# Reading a nanobody interface on an Lsr2 domain protein

The surface in question is built mainly from a strand near the target's N terminus and a neighbouring helix. The target is an Lsr2 DNA-binding domain-containing protein from Streptomycetaceae, and the binder is a nanobody of 119 residues.

Target sequence: MPIEVVQQVKVNVDGVTYRGELGDKKVITQLEAKLTAYEKSKTDLDEFLAEHGIQREAASTPASPAPKRNRSAGKPGPDASAVRAWAKGKGMEVNDRGAIPKHIVDAYLKENG

Starting nanobody: QVQLQESGGGLVQSGGSLRLSCAASRNISLYKNMGWYRQAPGNQRELVASIDDNGGTNYVDSVKGRFTISRDIAENTVYLQMNSLNPEDTAVYYCKGLLRLGSFYVDYWGKGTQVTVSS

Folding the sequences together gives this model.
């Protein structure tokens, strides 16, 4: 019997959203296994880099004009990655790239601010 | 063999009630969040109600007091009790589960169940 029940799936991998229809439980199981294996490989690499002092190259903040500091007085916006993770945990629809809708950011700050 | 399967939709007169069920193929405690969404023709899919892994619930304003989301962990099922239905509730209702796999979140959706409320 061809599977007429269509399972929709959405996942974000490295900032890219993948969306599709999966009707086969075996394919779903393989997807989850591949994501888990990918996570483990990334974690193993991160641990290796940290162990050997190979650090993420961040944008320098040179001796810049004072207003750029954005310390507590500047009050930077919330981390987009944290807001997206929180929104997904609440069942909210949020894009994995681009600007986060203001209502989602506001809801995050209301609950976590 | 599906991840999420909705049932309980149908035709009901205005003022009536329906109970939707979403049977999961895995322990529903593994979902960080589960919920019901609906989509009427010509509209975007909207959240109706959700329940998180701590049992916390959330409802869109238009259904508060009329709809109740609940879950039965032993039966691996999430329910939406819909009371005082009106024609504006007519839509396809979808169950969604948000699975956390380490740092990844995977959304699973059922195929939907039609709810039609006649005046």
């Amino acid at each position: 019997m061809p599977i007429e029940v269509v399972q929709q799936v959405k996942v974000n991998v490295d900032g890219v959203t993948y969306r599709g229809e999966l009707g086969d439980k075996k394919v779903i199981t393989q997807l989850e296994a591949k994501l888990t294996a990918y996570e483990k490989s990334k974690t193993d690499l991160d641990e290796f880099l940290a162990e050997h002092g190979i650090q993420r190259e961040a944008a320098s903040t040179p001796a810049s004009p004072a207003p750029k500091r954005n310390r507590s007085a500047g009050k930077p916006g919330p981390d987009a990655s944290a807001v997206r993770a929180w929104a997904k945990g609440k069942g909210m629809e949020v894009n994995d790239r681009g600007a986060i809708p203001k209502h989602i950011v506001d809801a995050y700050l209301k609950e976590n601010g | 063999q599906v991840q999420l399967q909705e049932s309980g939709g149908g035709l009901v007169q205005s003022g009536g009630s329906l109970r939707l069920s979403c049977a999961a193929s895995r322990n529903i405690s593994l979902y960080k969040n589960m919920g019901w969404y609906r989509q009427a023709p010509g509209n975007q899919r909207e959240l109706v109600a959700s329940i998180d892994d701590n049992g916390g619930t959330n409802y869109v304003d238009s259904v508060k007091g009329r709809f109740t989301i609940s879950r039965d962990i032993a039966e691996n099922t999430v329910y939406l009790q819909m009371n005082s239905l009106n024609p504006e509730d007519t839509a396809v209702y979808y169950c969604k589960g948000l699975l956390r796999l380490g740092s990844f979140y995977v959304d699973y959706w059922g195929k939907g169940t039609q709810v039609t409320v006649s005046s």

Every structure here is predicted, and every verdict on binding is computed from those models rather than measured. Residues are numbered sequentially along each chain, with no antibody scheme. Mutations are always in the binder, and each design is made from and compared with the baseline, the best design so far.

## Arg26Tyr and Tyr108Gly

Problem: The starting nanobody has no reliable placement on the target, so its contacts are unknown. What happens if CDR1 trades an arginine for tyrosine while CDR3 loses a tyrosine side chain?

Solution: The design ranks lower, and its placement is also uncertain. Either mutation could be responsible, and neither is kept.

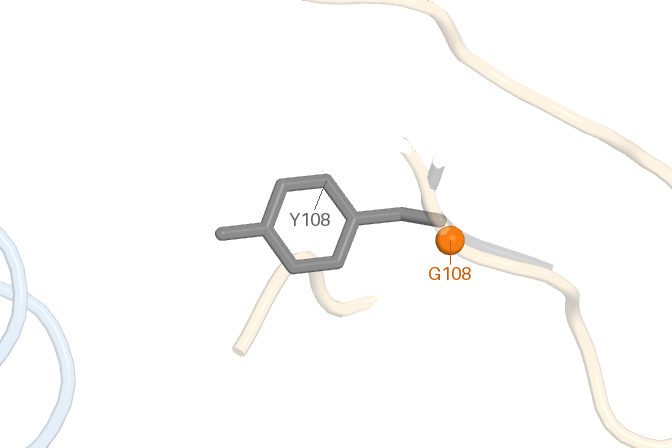
Tyr108Gly, with the old binder laid onto the new pose, shows the old residue in gray and the new in orange; target residues, blue elsewhere, are too distant to draw. These views use one predicted model apiece and draw its polar contacts as dashes; the text counts only contacts that most of the models share.

## Arg26Asn and Leu98Asp

Problem: Neither Arg26 in CDR1 nor Leu98 in CDR3 has a known partner. Does it help to remove a positive charge at the first and add a negative one at the second?

Solution: This is a predicted loss. The target's helix is rich in acidic residues and may disfavor a more negative binder, but no trustworthy pose supports that inference.

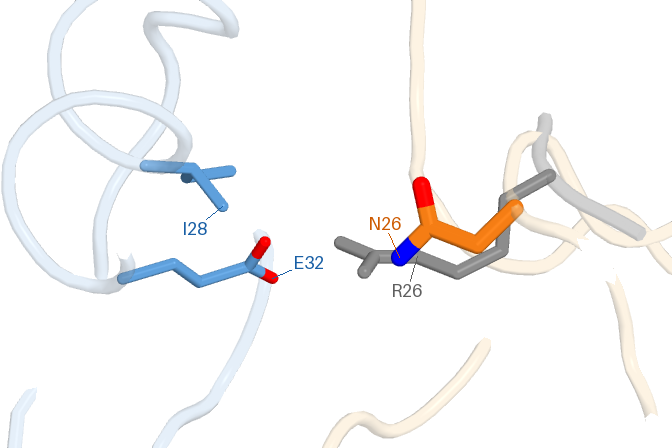
Arg26Asn is shown with target Ile28 and Glu32.

## Tyr105Met and Tyr108Asn

Problem: Two CDR3 tyrosines, their contacts unresolved, give way to a flexible methionine and a small polar asparagine. How does the loop fare?

Solution: It comes out behind in the prediction. Losing aromatic surface may matter, though the binder remains unplaced and the two mutations cannot be separated.

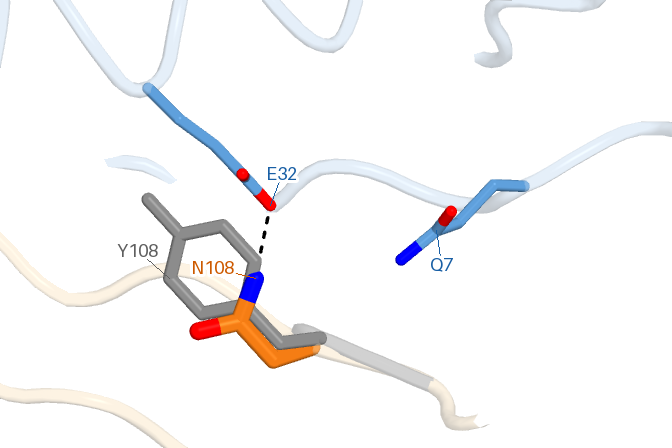
Tyr108Asn appears with target Gln7 and Glu32, the old binder laid onto the new pose.

## Ser50Pro and Asp107Gly

Problem: Proline restricts the backbone in CDR2, while glycine loosens it and removes a charge in CDR3. With no contacts to go on, what would you expect?

Solution: The ranking is about unchanged, and the starting baseline stays. No dependable pose emerges to show whether the effects are small or cancel.

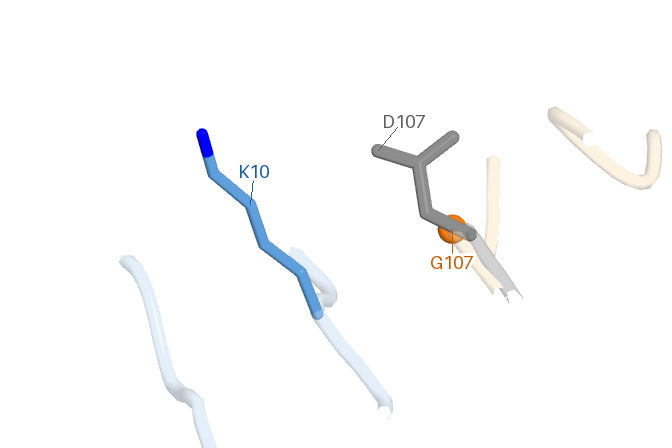
Asp107Gly is drawn beside target Lys10.

## Leu101Ile

Problem: Leu101 in CDR3 has no assigned partner. Does moving its side-chain branch closer to the backbone matter?

Solution: The prediction is essentially level, and the mutation is set aside. Size and hydrophobicity are preserved, and the binder's position stays unresolved.

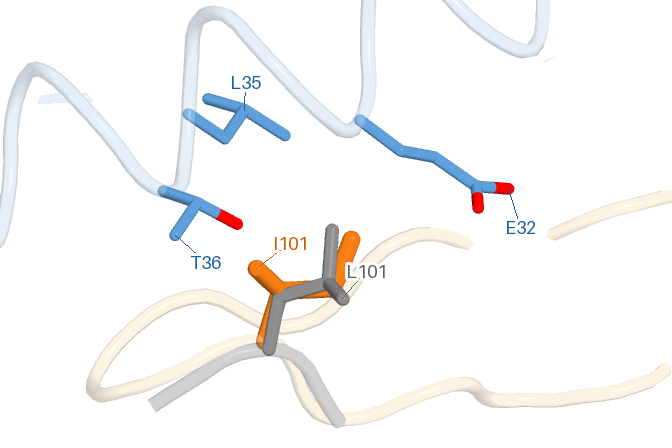
Leu101Ile is shown with target Glu32, Leu35 and Thr36.

## Phe104Asp and Val106Lys

Problem: Two hydrophobic CDR3 residues, neither with established contacts, become an acid and a base. What does that exchange do?

Solution: The design ranks lower. Charged groups are costly to bury without partners, but the model is too uncertain to say whether that happens at either position.

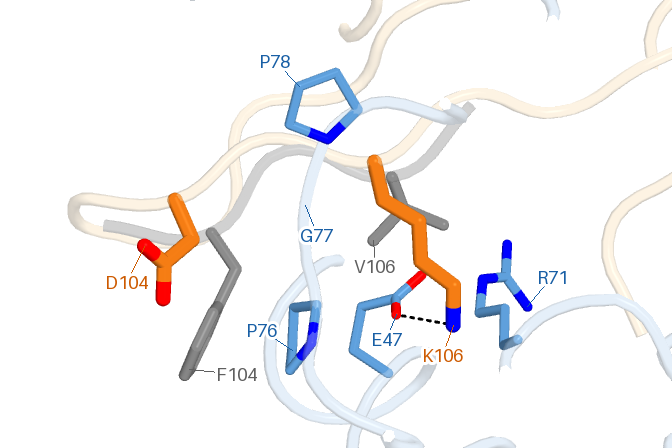
Phe104Asp and Val106Lys appear with target Glu47, Arg71, Pro76, Gly77 and Pro78, the old binder overlaid on the new pose.

## Ser50Val and Tyr108Phe

Problem: Ser50 in CDR2 and Tyr108 in CDR3 each carry a hydroxyl whose partners, if any, are unknown. What if both become nonpolar?

Solution: A predicted loss follows, again without a credible pose. The ring at 108 survives, so the cost may lie in its missing hydroxyl or in the valine at 50.

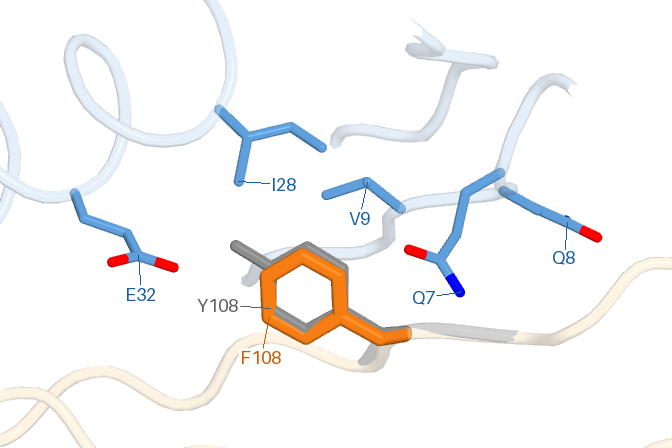
Tyr108Phe is drawn with target Gln7, Gln8, Val9, Ile28 and Glu32, the old binder laid onto the new pose.

## Leu99Ile and Asp107Thr

Problem: Both CDR3 positions, so far without defined contacts, receive beta-branched residues of the kind common in strands. Does the ranking move?

Solution: It holds about steady, and neither mutation is kept. The binder is still unplaced, but this is another design that drops the charge at 107 with no net cost.

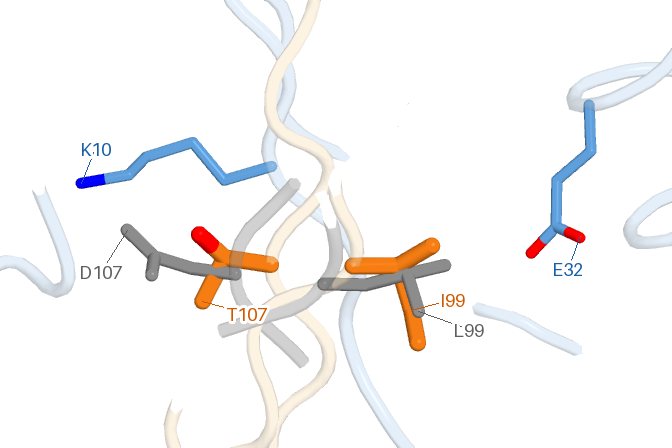
Asp107Thr and Leu99Ile are shown with target Lys10 and Glu32.

## Arg26Tyr

Problem: Now tyrosine replaces Arg26 of CDR1, whose partner is unknown, with no accompanying mutation. How does it do alone?

Solution: It comes out behind in the prediction. No contacts can be read, but this mutation evidently carries a cost without any change at Tyr108.

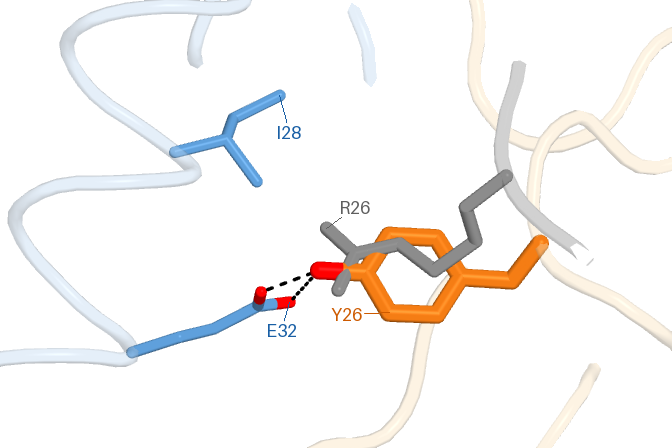
Arg26Tyr appears beside target Ile28 and Glu32.

## Arg26Met

Problem: Methionine is long and flexible like arginine, but uncharged. Can it stand in at this unplaced CDR1 position?

Solution: The design ranks lower, with no convincing pose. Tyrosine and methionine each lose alone, and asparagine loses in a pair, which suggests that the positive charge matters.

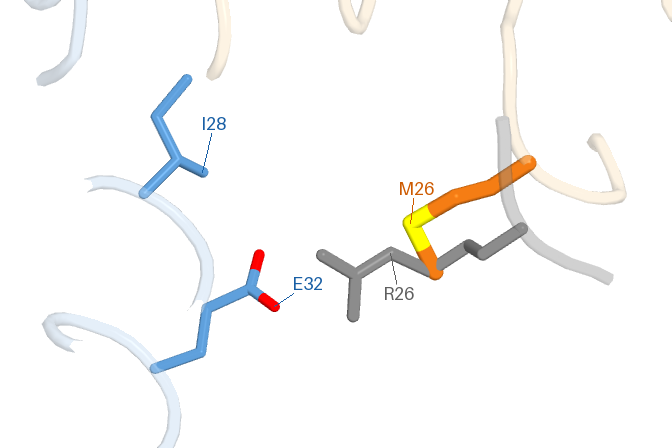
Arg26Met is drawn with target Ile28 and Glu32.

## Tyr105Ile and Tyr108Trp

Problem: The two CDR3 tyrosines still lack known partners. What if one becomes aliphatic and the other a larger aromatic?

Solution: The result is a predicted loss that no reliable contacts explain. Every design replacing Tyr108 has fallen behind, hinting that tyrosine suits this position, although it is never changed alone.

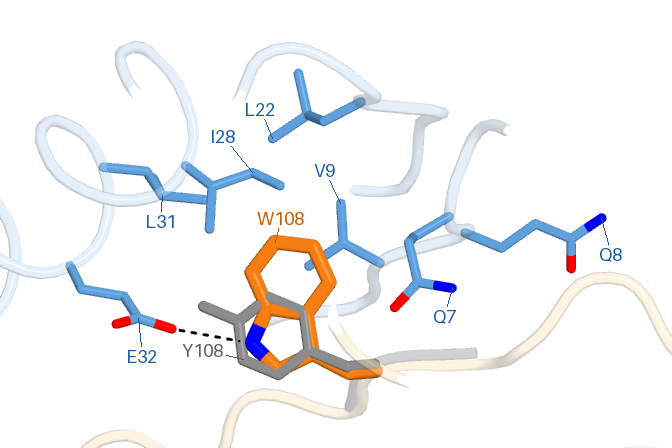
Tyr108Trp is shown among target Gln7, Gln8, Val9, Leu22, Ile28, Leu31 and Glu32.

## Tyr105Val

Problem: Here only Tyr105 changes, from a ring with undetermined contacts to a small branched side chain. How does CDR3 respond?

Solution: The design roughly ties with the baseline and is not adopted. Its pose remains doubtful, but the ring at 105 appears dispensable.

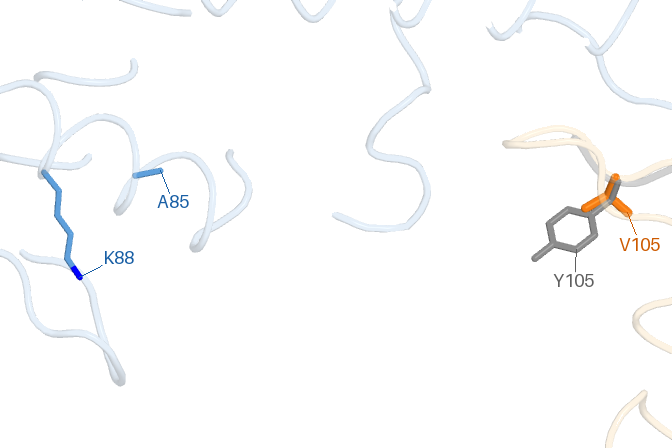
Tyr105Val appears with target Ala85 and Lys88.

## Phe104Ser

Problem: Phe104 in CDR3 has no established contact. What follows when a small polar serine replaces its bulky ring?

Solution: This is a predicted gain, and the design becomes the baseline. The binder now has a credible pose, in which Ser104 rests against target Glu39 and hydrogen-bonds to it through both backbone and side chain.

Serine probably lets the loop approach the carboxylate while offering it a hydrogen-bond donor. Phenylalanine's side chain has no donor, and the aspartate tried earlier alongside Val106Lys would be expected to repel that acid.

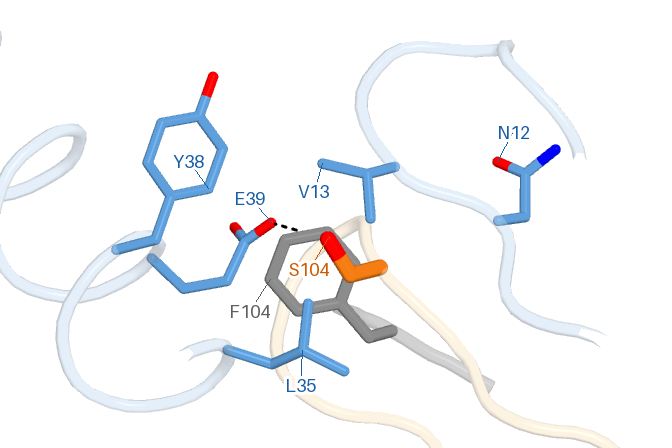
Phe104Ser is shown with target Asn12, Val13, Leu35, Tyr38 and Glu39.

## Ser103Tyr and Ser104Asn

Problem: Both CDR3 serines hydrogen-bond to target Glu39 through backbone and side chain, and Ser103 also bonds to target Lys42. Can larger polar residues do the same work?

Solution: The design ranks lower, so both serines stay. The pose becomes uncertain again, perhaps because extra bulk disturbs the close fit around Glu39. Neither mutation can be blamed alone.

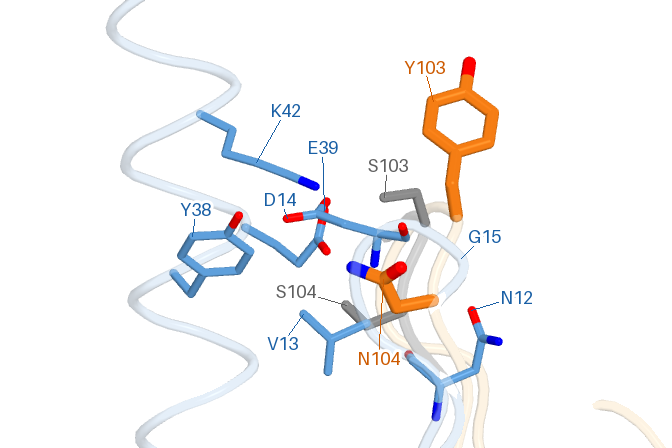
Ser103Tyr and Ser104Asn, laid onto the earlier design's pose, appear with target residues including Asn12, Tyr38, Glu39 and Lys42.

## Leu101Lys and Tyr105Gln

Problem: In CDR3, Leu101 lies against target Glu32 and Leu35, while Tyr105 leans on target Asn12 and pairs with its backbone. What if both turn polar?

Solution: The prediction shows little change, and the baseline stands. Lys101 still touches Leu35 and trades packing against Glu32 for a hydrogen bond to target Thr36. Gln105 loses the packing but retains the backbone bond. Lysine's long hydrocarbon stem may substitute for leucine.

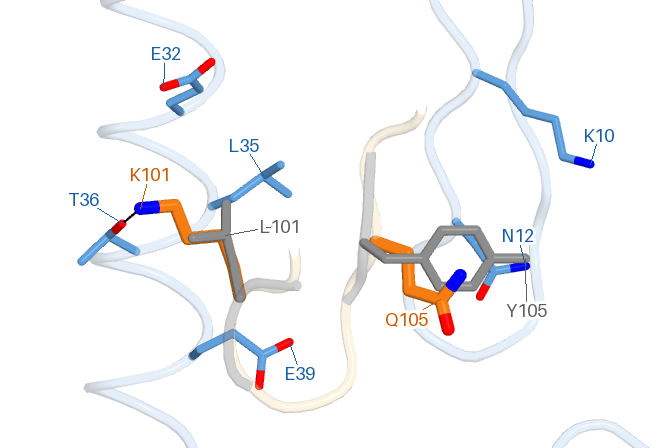
Leu101Lys and Tyr105Gln are drawn with target Lys10, Asn12, Glu32, Leu35, Thr36 and Glu39.

## Tyr105Glu

Problem: Tyr105 meets target Asn12 through both packing and a backbone hydrogen bond. What does an acid do at this CDR3 position?

Solution: It ranks about level and is not carried forward. Glu105 keeps the backbone bond and forms a salt bridge with target Lys90, but also sits near the like charge of target Glu111. Those effects may cancel. Together with the valine and glutamine results, this suggests that the backbone matters more here than the side chain.

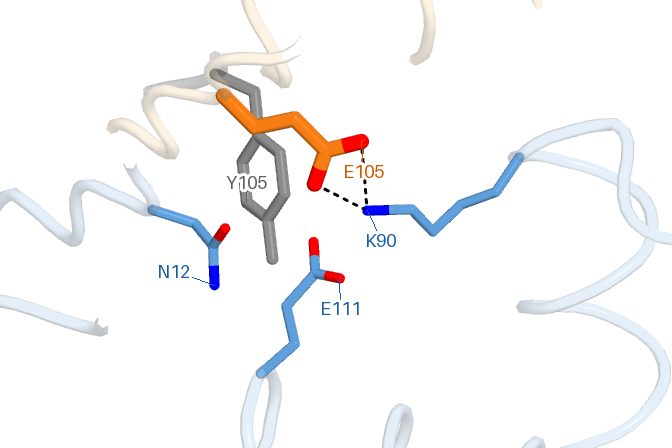
Tyr105Glu is shown with target Asn12, Lys90 and Glu111, the old binder overlaid on the new pose.

## Ser103Arg and Asp107Glu

Problem: Ser103 hydrogen-bonds to target Glu39 and Lys42. Asp107 meets target Lys10 through backbone pairing, packing and a salt bridge. What happens when both CDR3 side chains lengthen and the first becomes positive?

Solution: The design comes out ahead in the prediction, and both mutations enter the baseline. Arg103 keeps the backbone bond to Glu39 and reaches target Asp46 for a salt bridge, despite lying near positive Lys42. Glu107 retains the pairing and packing with Lys10 but loses the salt bridge.

The new reach to Asp46 is a plausible explanation, though neither mutation is tested alone. Position 103 evidently has room for a large, flexible residue.

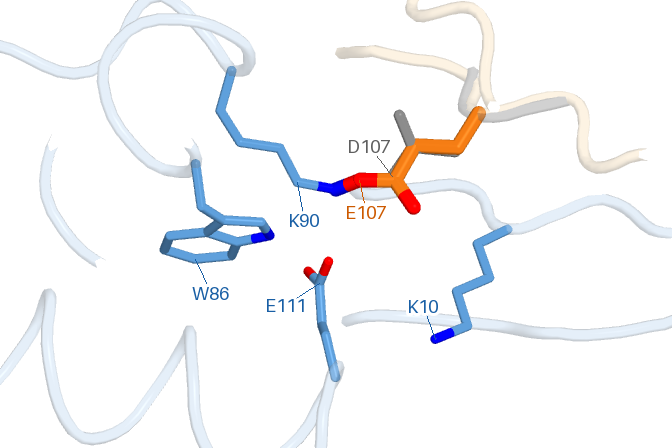
Asp107Glu appears with target Lys10, Trp86, Lys90 and Glu111, the old binder laid onto the new pose.

## Gly56Ser and Leu101Ile

Problem: Gly56 in CDR2 makes no consistent target contact, while Leu101 in CDR3 touches target Glu32 and Leu35. How do serine and isoleucine fare on this baseline?

Solution: The design ranks higher, and both mutations are kept. Ile101 adds target Thr36 to its packing partners, while Ser56 still has no lasting contact. The pose shifts, and binder Gln3 now lies against target Ile28.

Isoleucine may fit the helix more snugly, or serine may act indirectly by restraining CDR2. Leu101Ile alone makes little difference in the starting nanobody, but that different background cannot settle the credit here.

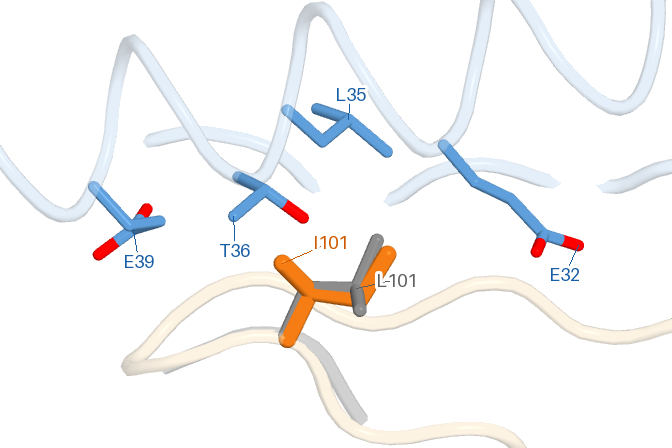
Leu101Ile is drawn with target Glu32, Leu35, Thr36 and Glu39.

## Gly56Ser, Leu101Ile, Ser103Arg, Phe104Ser and Asp107Glu together

This last design is the best overall. Its five mutations amount to a large predicted gain over the start, although confidence in the modelled interface is only moderate.

Final nanobody: QVQLQESGGGLVQSGGSLRLSCAASRNISLYKNMGWYRQAPGNQRELVASIDDNGSTNYVDSVKGRFTISRDIAENTVYLQMNSLNPEDTAVYYCKGLLRIGRSYVEYWGKGTQVTVSS

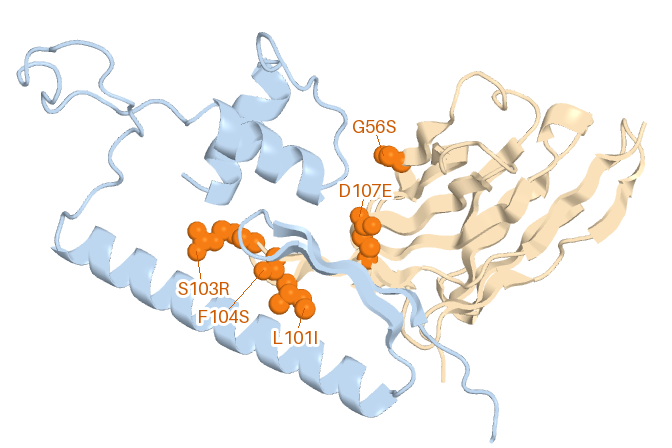
The whole final complex shows the target in pale blue and the binder in pale orange, with side chains that differ from the start as orange spheres.

## What does this target want from a binder?

The predictions favor a CDR3 that pairs with the target's strand while presenting side chains to its helix. Binder Tyr105, Glu107 and framework Trp109 make backbone hydrogen bonds with target Asn12, Lys10 and Gln8, respectively, and binder Val106 rests on target Val11. Framework Gln3 and Leu4 add bonds to target Gln7. The side chains at 105 and 107 seem fairly free to vary.

Along the helix, the models favor donors and positive charges facing the acids. Binder Arg26 forms a salt bridge with target Glu32, small Ser104 hydrogen-bonds to target Glu39, and Arg103 bridges to both Glu39 and Asp46. Hydrocarbon packing completes the fit, with binder Leu99 against target Glu32, and Ile101 against Glu32, Leu35 and Thr36. Binder Tyr108 spans strand and helix, touching target Gln7, Val9 and Ile28 while hydrogen-bonding to Glu32.

The predictions argue most directly against a neutral residue at binder position 26 or phenylalanine at 104. With less certainty, since the evidence comes from paired mutations, they also discourage replacing Tyr108, putting aspartate or asparagine at 104, and introducing charges at 98 or 106.